Nanobody substitutions against elongation factor 1-beta

The target is elongation factor 1-beta from the TACK group, possibly a single domain of it: MDKMARLIVTVKIMPSDINVNLKDVYEQLKSTLPKEYSVLNYEIVPIAFGLKSLLVNISMPEEKEGGTSELEDIISNMDNVQSVEVLRVSRTF

The starting binder is a nanobody, with both chains numbered sequentially: QVQLQESGGGLVQAGGSLRLSCAASGSDISTLPAGWYRQAPGKQREFVAISIGTFTLYAGSVKGRFTISRDNAKNTVYLQMNSLEPEDTAVYYCNVERDGVQYWGQGTQVTVSA

Here is the predicted structure of the unmutated complex.
Amino acid sequence: MDKMARLIVTVKIMPSDINVNLKDVYEQLKSTLPKEYSVLNYEIVPIAFGLKSLLVNISMPEEKEGGTSELEDIISNMDNVQSVEVLRVSRTF
Amino acid sequence: QVQLQESGGGLVQAGGSLRLSCAASGSDISTLPAGWYRQAPGKQREFVAISIGTFTLYAGSVKGRFTISRDNAKNTVYLQMNSLEPEDTAVYYCNVERDGVQYWGQGTQVTVSA
Repeated sequence: MDKMARLIVTVKIMPSDINVNLKDVYEQLKSTLPKEYSVLNYEIVPIAFGLKSLLVNISMPEEKEGGTSELEDIISNMDNVQSVEVLRVSRTF
Repeated sequence: QVQLQESGGGLVQAGGSLRLSCAASGSDISTLPAGWYRQAPGKQREFVAISIGTFTLYAGSVKGRFTISRDNAKNTVYLQMNSLEPEDTAVYYCNVERDGVQYWGQGTQVTVSA
């Protein structure tokens, strides 16, 4: 089987409450995703009024049918997550 | 440089509704993060609602009952409060954040009687 190209997907995750611990959300994400995804790193970004967002870089197969739809569905259904937005999709070789 | 004035508070029976207004002057707030907070006697000021672009967030105790909205033509932020409970009794403050600085109104009293 040939080596398959992968995408790096940057997602922005917004919490469902101002007091959500976003590091805990990150750890839950790592344990929740199917093995074809690889969680690379994260950043917690202040937004306003003490609200913070969670940015995560995630590697996935380029040829995955439906693109990022499954990833988005999984994240949006996690506890303490109000929304997810794909900010960027980049290829790696 | 942003001046905020709340209005619309008052006395209301439980189950009733009020709409709070936060009129801004000195700057256009249409693109700024805006929020509502409240402080009951003897308690710390607590988060009620935030509006950031198209994103809104509510405290769990008010979800489904309160709605934050904007009228950018009037440079005003609103808080529609429905199904009010005695526990909602507080001074309500609006705020905006500009360049890392928070600006606050003077507050408007909401009193919900049983």

All structures and binding outcomes here are computed predictions, and none has been measured.

1. The first variant changes the binder's phenylalanine 55 to tyrosine and tyrosine 58 to methionine, both in CDR2. The former packs against the target's Met14, Leu51 and Gln82, while the latter grazes Ser16. The pair appears to compromise predicted binding, so the starting sequence remains the working design. Tyr55 keeps its packing and hydrogen bonds to the target's Pro15 backbone, but Met58 finds no steady partner, which may be the cost.

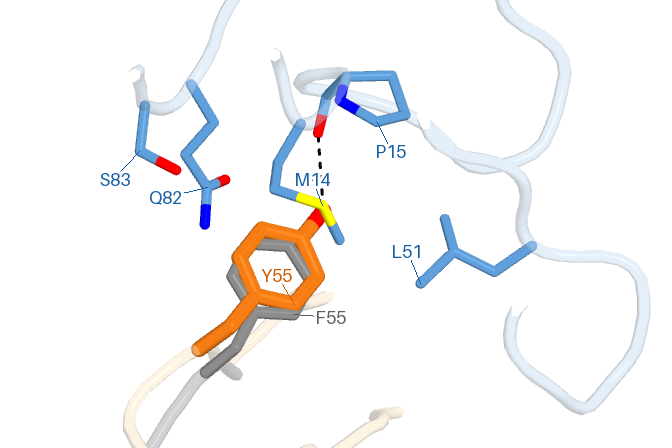
Phenylalanine 55 to tyrosine near the target's Met14, Pro15, Leu51 and Gln82, with the old side chain gray, the new one orange and target residues blue. In every panel, a dashed line is a polar contact in that particular model; only those that persist from model to model count as bonds in the text.

2. Binder leucine 57, lying against the target's Ser16, Asp17 and Ile18 loop, goes to isoleucine, and tyrosine 58, beside Ser16, to phenylalanine. Carrying both, the binder is impaired in predicted binding. Ile57 trades the target's Ile18 for Leu51, and Phe58 still only skims Ser16. Branching nearer the backbone may suit this loop less well.

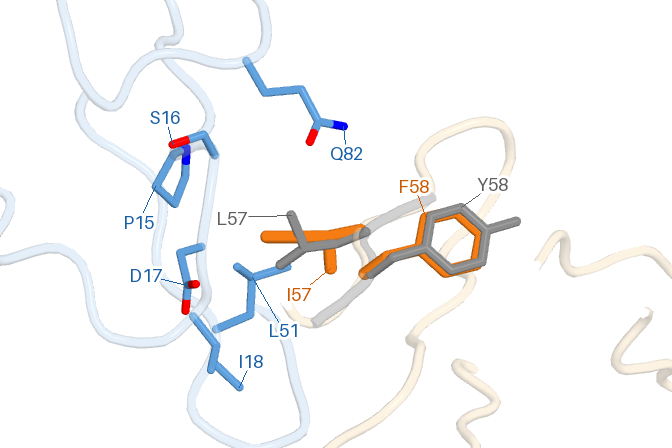
Leucine 57 to isoleucine and tyrosine 58 to phenylalanine, with the target's Ser16, Asp17, Ile18 and Leu51.

3. In CDR2, isoleucine 52, which rests on the target's Ile47, becomes alanine, and leucine 57, on the Ser16 loop, becomes histidine. With these included, the binder is expected to fall far behind the working design. No reliable pose emerges, so contacts cannot explain the drop.

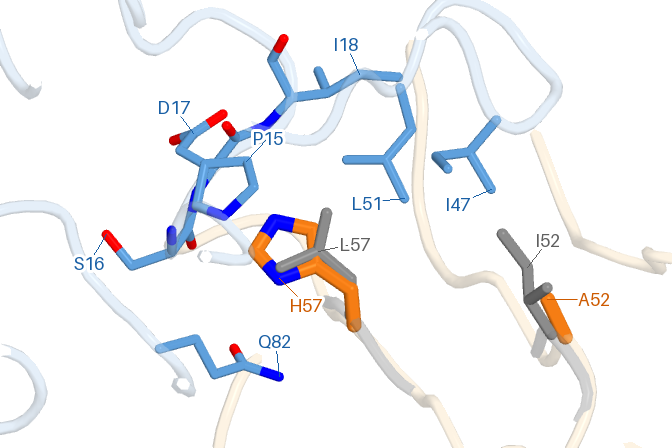
Isoleucine 52 to alanine and leucine 57 to histidine, laid onto the working design's pose near the target's Ser16, Ile18 and Ile47.

4. Binder isoleucine 52, on the target's Ile47, goes to valine, and asparagine 95 in CDR3, on the target's Phe49, to serine. This appears to boost predicted binding, and the variant becomes the working design. Val52 still reaches Ile47. Ser95 makes only light contact with Phe49, but the binder's Tyr37 now packs there, perhaps because the smaller side chain leaves room.

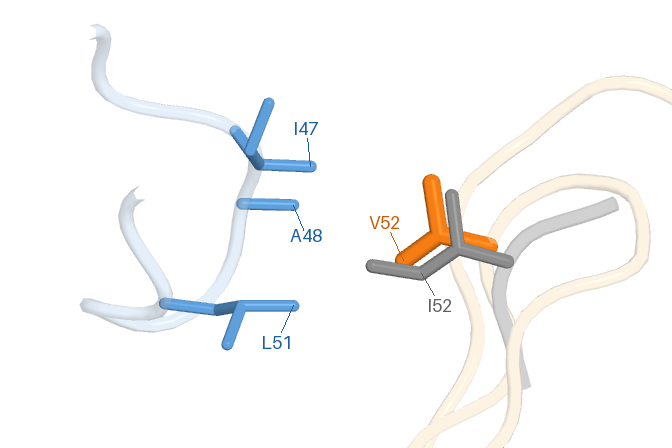
Isoleucine 52 to valine, with the target's Ile47, Ala48 and Leu51.

5. Binder threonine 56, whose backbone hydrogen bonds to the target's Gln82, becomes leucine, and leucine 57, on the Ser16 loop, becomes tyrosine. The resulting binder is weaker in the prediction. Tyr57 bonds to the target's Pro15 backbone and moves onto Met14, Leu51 and Gln82, leaving Ser16 and Ile18. Position 56 loses its bond and the binder's Phe55 loses Leu51, suggesting that the new ring crowds its neighbors.

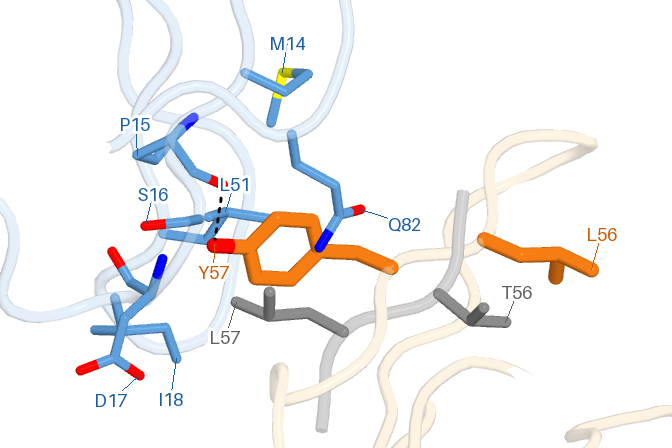
Threonine 56 to leucine and leucine 57 to tyrosine, with the target's Met14, Pro15, Leu51 and Gln82.

6. The binder's phenylalanine 55 goes to leucine and threonine 56 to arginine, the two having shared the target's Gln82. With this pair, the binder is expected to underperform the working design badly. Leu55 holds only the target's Met14, Arg56 lacks the backbone bond, and the binder's Leu57 slides from Asp17 and Ile18 toward Leu51. Leucine probably covers too little of the patch the ring occupied.

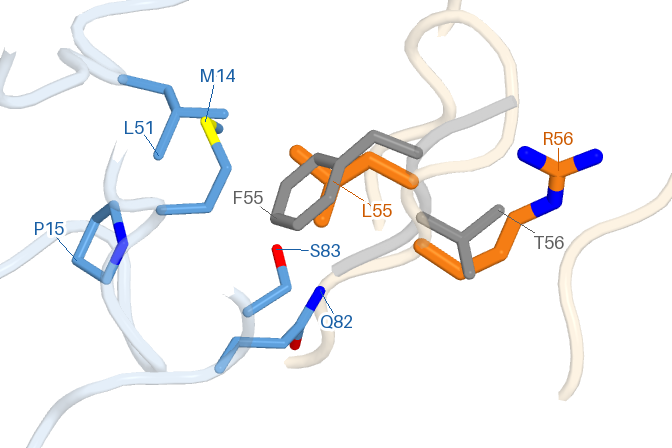
Phenylalanine 55 to leucine and threonine 56 to arginine, with the target's Met14, Leu51 and Gln82.

7. At the same positions, phenylalanine 55, on the target's Met14, Leu51 and Gln82, becomes asparagine, and threonine 56 becomes aspartate. Predicted binding appears to suffer greatly. Asp56 preserves the backbone bond to Gln82, and Asn55 touches Met14 and bonds to the target's Ser83, but the binder's Leu57 leaves Ser16 and Ile18. A new hydrogen bond seems a poor exchange for hydrophobic packing.

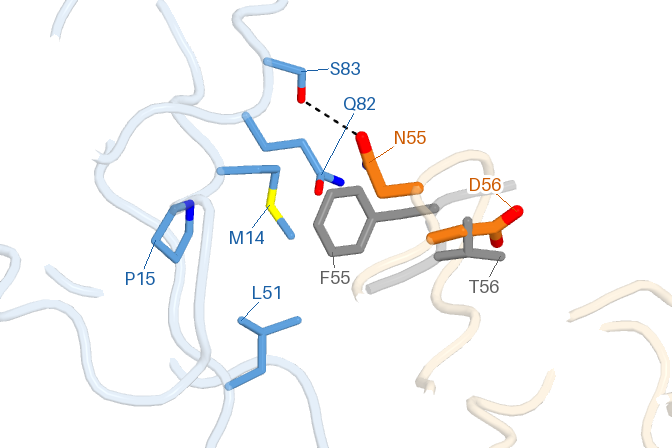
Phenylalanine 55 to asparagine and threonine 56 to aspartate, with the target's Met14, Gln82 and Ser83.

8. Binder isoleucine 50 in CDR2, pressed against the target's Phe49, goes to serine, and serine 95, at that ring's edge, to phenylalanine. Carrying them, the binder is severely impaired in modelled binding. Phe95 meets Phe49 and the binder's Tyr37 bonds to its backbone, but Ser50 and the binder's Pro33 both lose it. Shifting bulk across the pocket may unseat the ring.

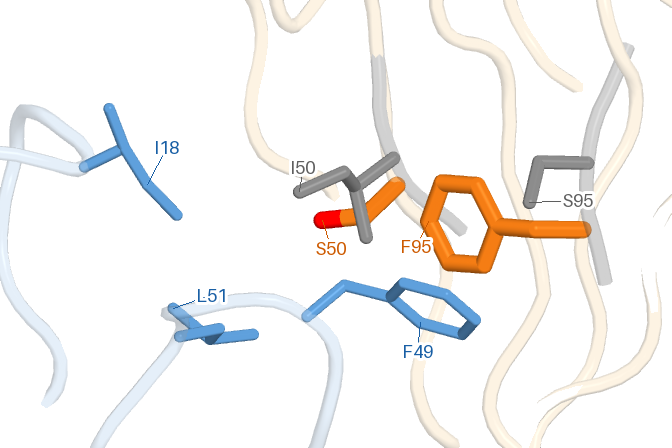
Isoleucine 50 to serine and serine 95 to phenylalanine, with the target's Ile18, Phe49 and Leu51.

9. Binder isoleucine 50 becomes phenylalanine, and glutamine 102 in CDR3 becomes lysine; both flank the target's Phe49. This binder is predicted to trail the working design by a wide margin. Lys102 keeps that contact and Phe50 adds the target's Ala48 and Leu51, yet the binder's Val52 comes off Ile47. The larger ring may wedge CDR2 away.

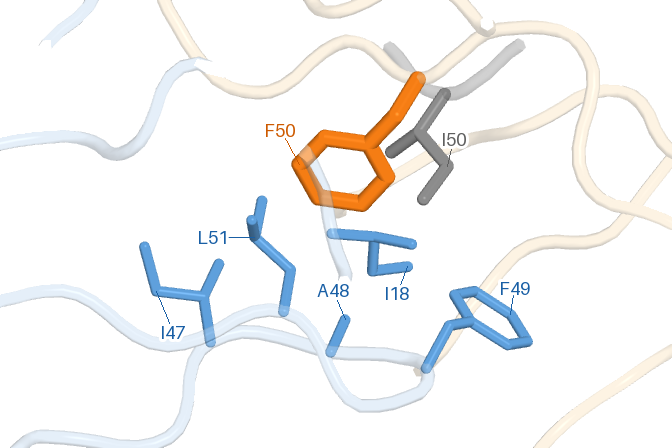
Isoleucine 50 to phenylalanine, with the target's Ile47, Ala48, Phe49 and Leu51.

10. Binder phenylalanine 55, on the target's Met14 patch, goes to leucine, and glutamate 97 in CDR3 to aspartate. The glutamate packs against the target's Ala48 and Phe49 and bonds to the Phe49 backbone. The substitutions appear to cut predicted binding sharply. Asp97 keeps the packing but seems too short for the bond, Leu55 retains only Met14, and the binder's Leu57 loses Ile18.

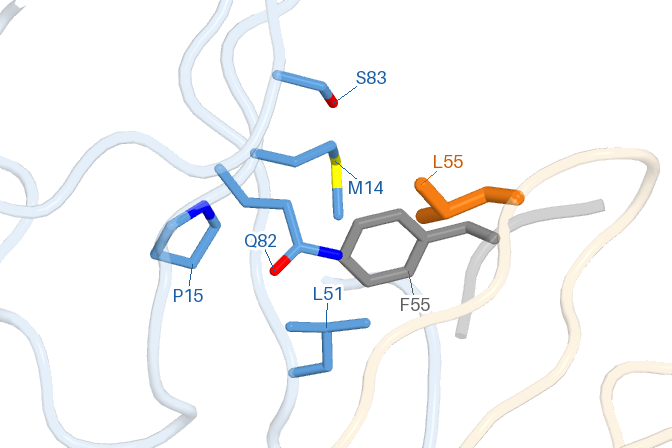
Phenylalanine 55 to leucine, with the target's Met14, Leu51 and Gln82.

11. Binder valine 52, on the target's Ile47, returns to isoleucine, and phenylalanine 55, on Met14, Leu51 and Gln82, becomes tyrosine. The binder is essentially unchanged in predicted binding, and the working design stays. Both positions keep their packing and Tyr55 again bonds to the target's Pro15 backbone, while the binder's Tyr37 leaves Phe49. Tyrosine seems tolerable here, which points tentatively to Met58 as the first variant's problem.

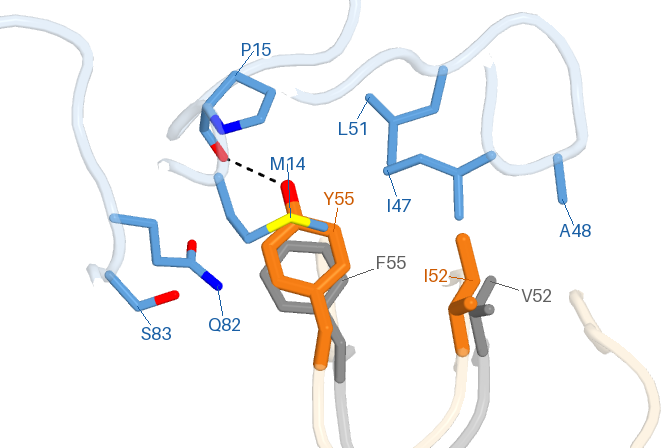
Valine 52 to isoleucine and phenylalanine 55 to tyrosine, with the target's Met14, Pro15 and Ile47.

12. Binder isoleucine 50, on the target's Phe49, goes to methionine, and leucine 57, on the Ser16 loop, to tryptophan. With both present, the binder is expected to do far worse than the working design. Met50 reaches Phe49 and Leu51, though the binder's Tyr37 loses Phe49. Trp57 abandons the loop for the target's Met14, Leu51 and Gln82, probably too bulky for leucine's place.

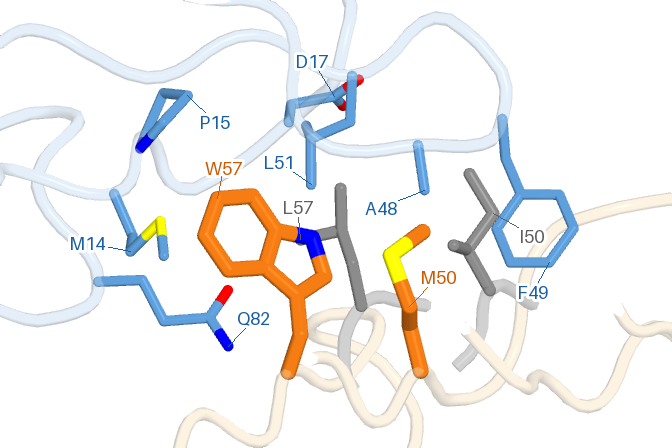
Isoleucine 50 to methionine and leucine 57 to tryptophan, with the target's Met14, Phe49, Leu51 and Gln82.

13. Binder phenylalanine 55, on the target's Met14 patch, becomes histidine, and serine 95, next to the target's Phe49, becomes glutamate. Predicted binding appears heavily compromised. The complex has no dependable pose to interpret, although added polarity and charge could plausibly clash with these hydrophobic surfaces.

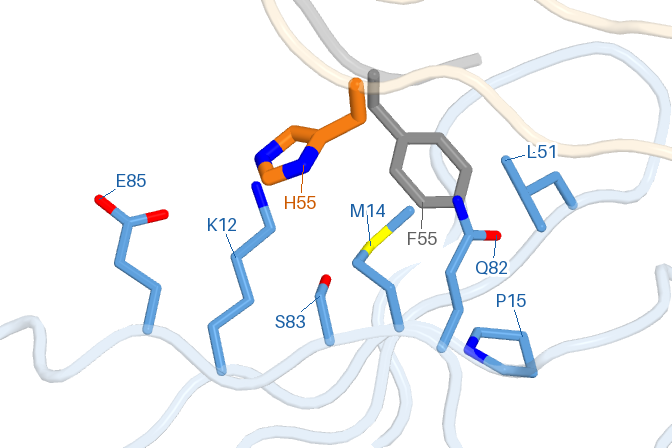
Phenylalanine 55 to histidine, with the target's Met14, Leu51 and Gln82.

14. In CDR1, proline 33, against the target's Ala48 and Phe49, goes to threonine, and glycine 35, just brushing Phe49, to asparagine. The binder carrying them is much weaker in the prediction. Thr33 keeps proline's partners and Asn35 meets Phe49, while the binder's Tyr37 loses it. These contacts explain little; lost rigidity or crowding may contribute.

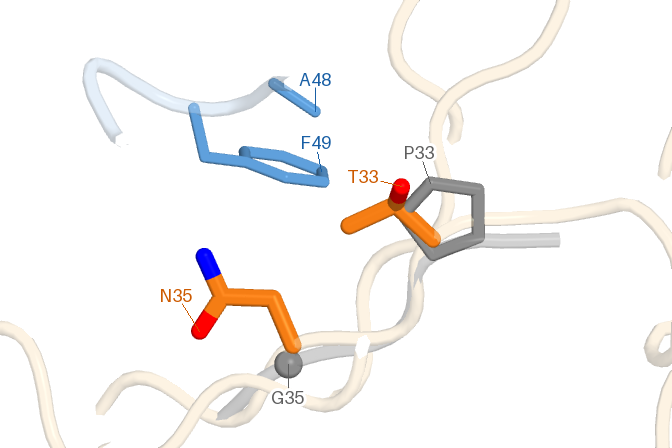
Proline 33 to threonine and glycine 35 to asparagine, with the target's Ala48 and Phe49.

15. Binder proline 33, on the target's Ala48 and Phe49, becomes tyrosine, and leucine 57, on the Ser16 loop, becomes isoleucine. With these, the binder is expected to lag far behind the working design. Tyr33 adds the target's Ile47, and Ile57 again swaps Ile18 for Leu51. The extra reach may not make up for losing proline's shape and the Ile18 contact.

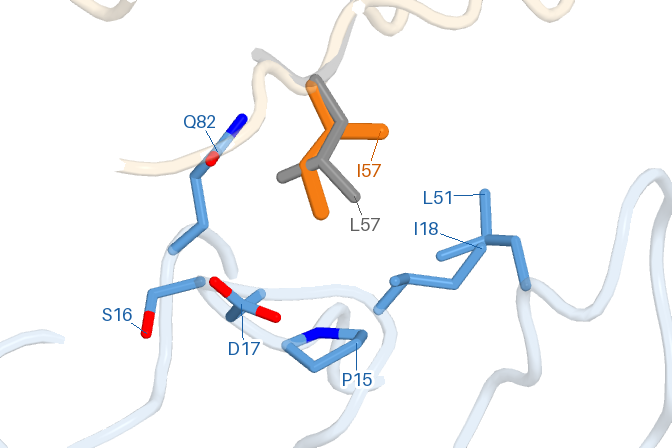
Leucine 57 to isoleucine, with the target's Ser16, Asp17, Ile18 and Leu51.

16. Binder alanine 34 in CDR1 goes to tyrosine and serine 95 to threonine; both only skirt the target's Phe49. The pair appears to improve predicted binding and is carried into the working design. Thr95 packs against Phe49 as the binder's Tyr37 lets go, and Tyr34 stays peripheral. Threonine's added methyl may fill a small gap, though neither substitution is tested alone.

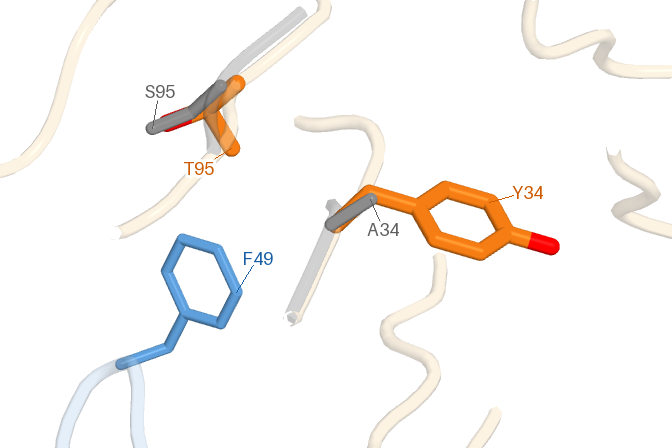
Alanine 34 to tyrosine and serine 95 to threonine, with the target's Phe49.

17. Binder proline 33, on the target's Ala48 and Phe49, becomes glycine, and phenylalanine 55, on the Met14 patch, becomes isoleucine. The binder is greatly impaired in predicted binding. Gly33 hardly reaches Phe49, Ile55 keeps only Met14, and the binder's Leu57 loses Ile18. The binder's Val52 picks up Ala48 and Phe49, apparently too little to replace the lost rings.

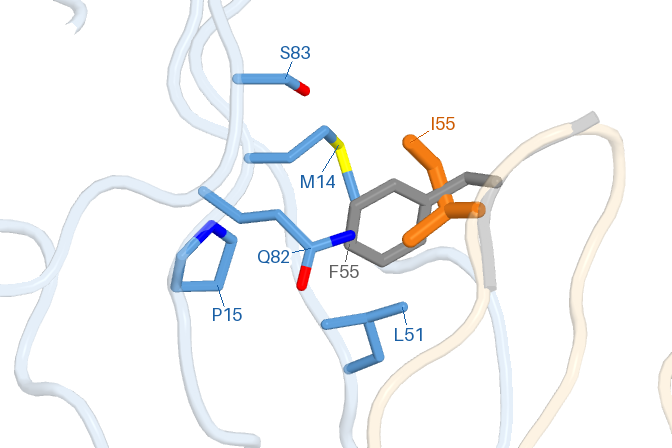
Phenylalanine 55 to isoleucine, with the target's Met14, Leu51 and Gln82.

18. Binder proline 33 goes to alanine and phenylalanine 55 to leucine, again at the target's Phe49 and Met14 patches. With both included, the binder is expected to fall well short of the working design. Ala33 cedes the target's Ala48 to the binder's Val52, Leu55 misses Leu51, and the binder's Leu57 loses Ile18. The smaller side chains probably loosen both patches.

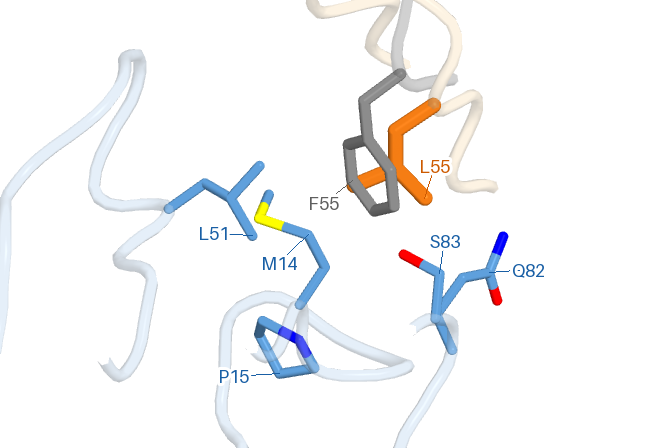
Phenylalanine 55 to leucine, with the target's Met14, Leu51 and Gln82.

The best design overall is variant 16, which combines alanine 34 to tyrosine, isoleucine 52 to valine and asparagine 95 to threonine. It is predicted to outbind the start, with moderate confidence in its interface.

Its sequence is: QVQLQESGGGLVQAGGSLRLSCAASGSDISTLPYGWYRQAPGKQREFVAISVGTFTLYAGSVKGRFTISRDNAKNTVYLQMNSLEPEDTAVYYCTVERDGVQYWGQGTQVTVSA

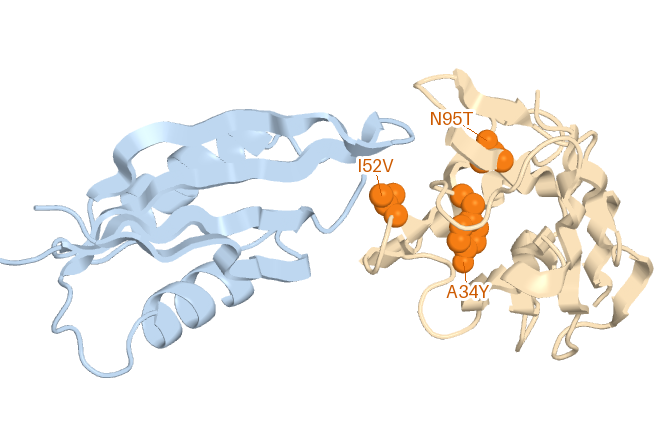
The final complex, with the target pale blue, the binder pale orange and side chains that differ from the start as orange spheres.

Substitutions always come in pairs here, so preferences at single positions are inferences. The predictions favor a close-fitting pocket around the target's Phe49, lined by the binder's Pro33, Ile50, Thr95, Glu97 and Gln102. Position 95 does best small and uncharged, position 50 as isoleucine, and position 97 with glutamate's reach to the Phe49 backbone. Valine or isoleucine at binder position 52 covers the target's Ile47.

The target's Met14, Leu51 and Gln82 favor phenylalanine, or possibly tyrosine, at binder position 55, with the Thr56 backbone bonding to Gln82. The target's Ser16 to Ile18 loop favors leucine at 57, with the binder's framework Phe47 also resting on Ile18.

The predictions argue against replacing Pro33, putting smaller or more polar residues than those aromatics at 55, or adding rings at 50, 57 or 95. New contacts tend not to pay when they displace the packing already there.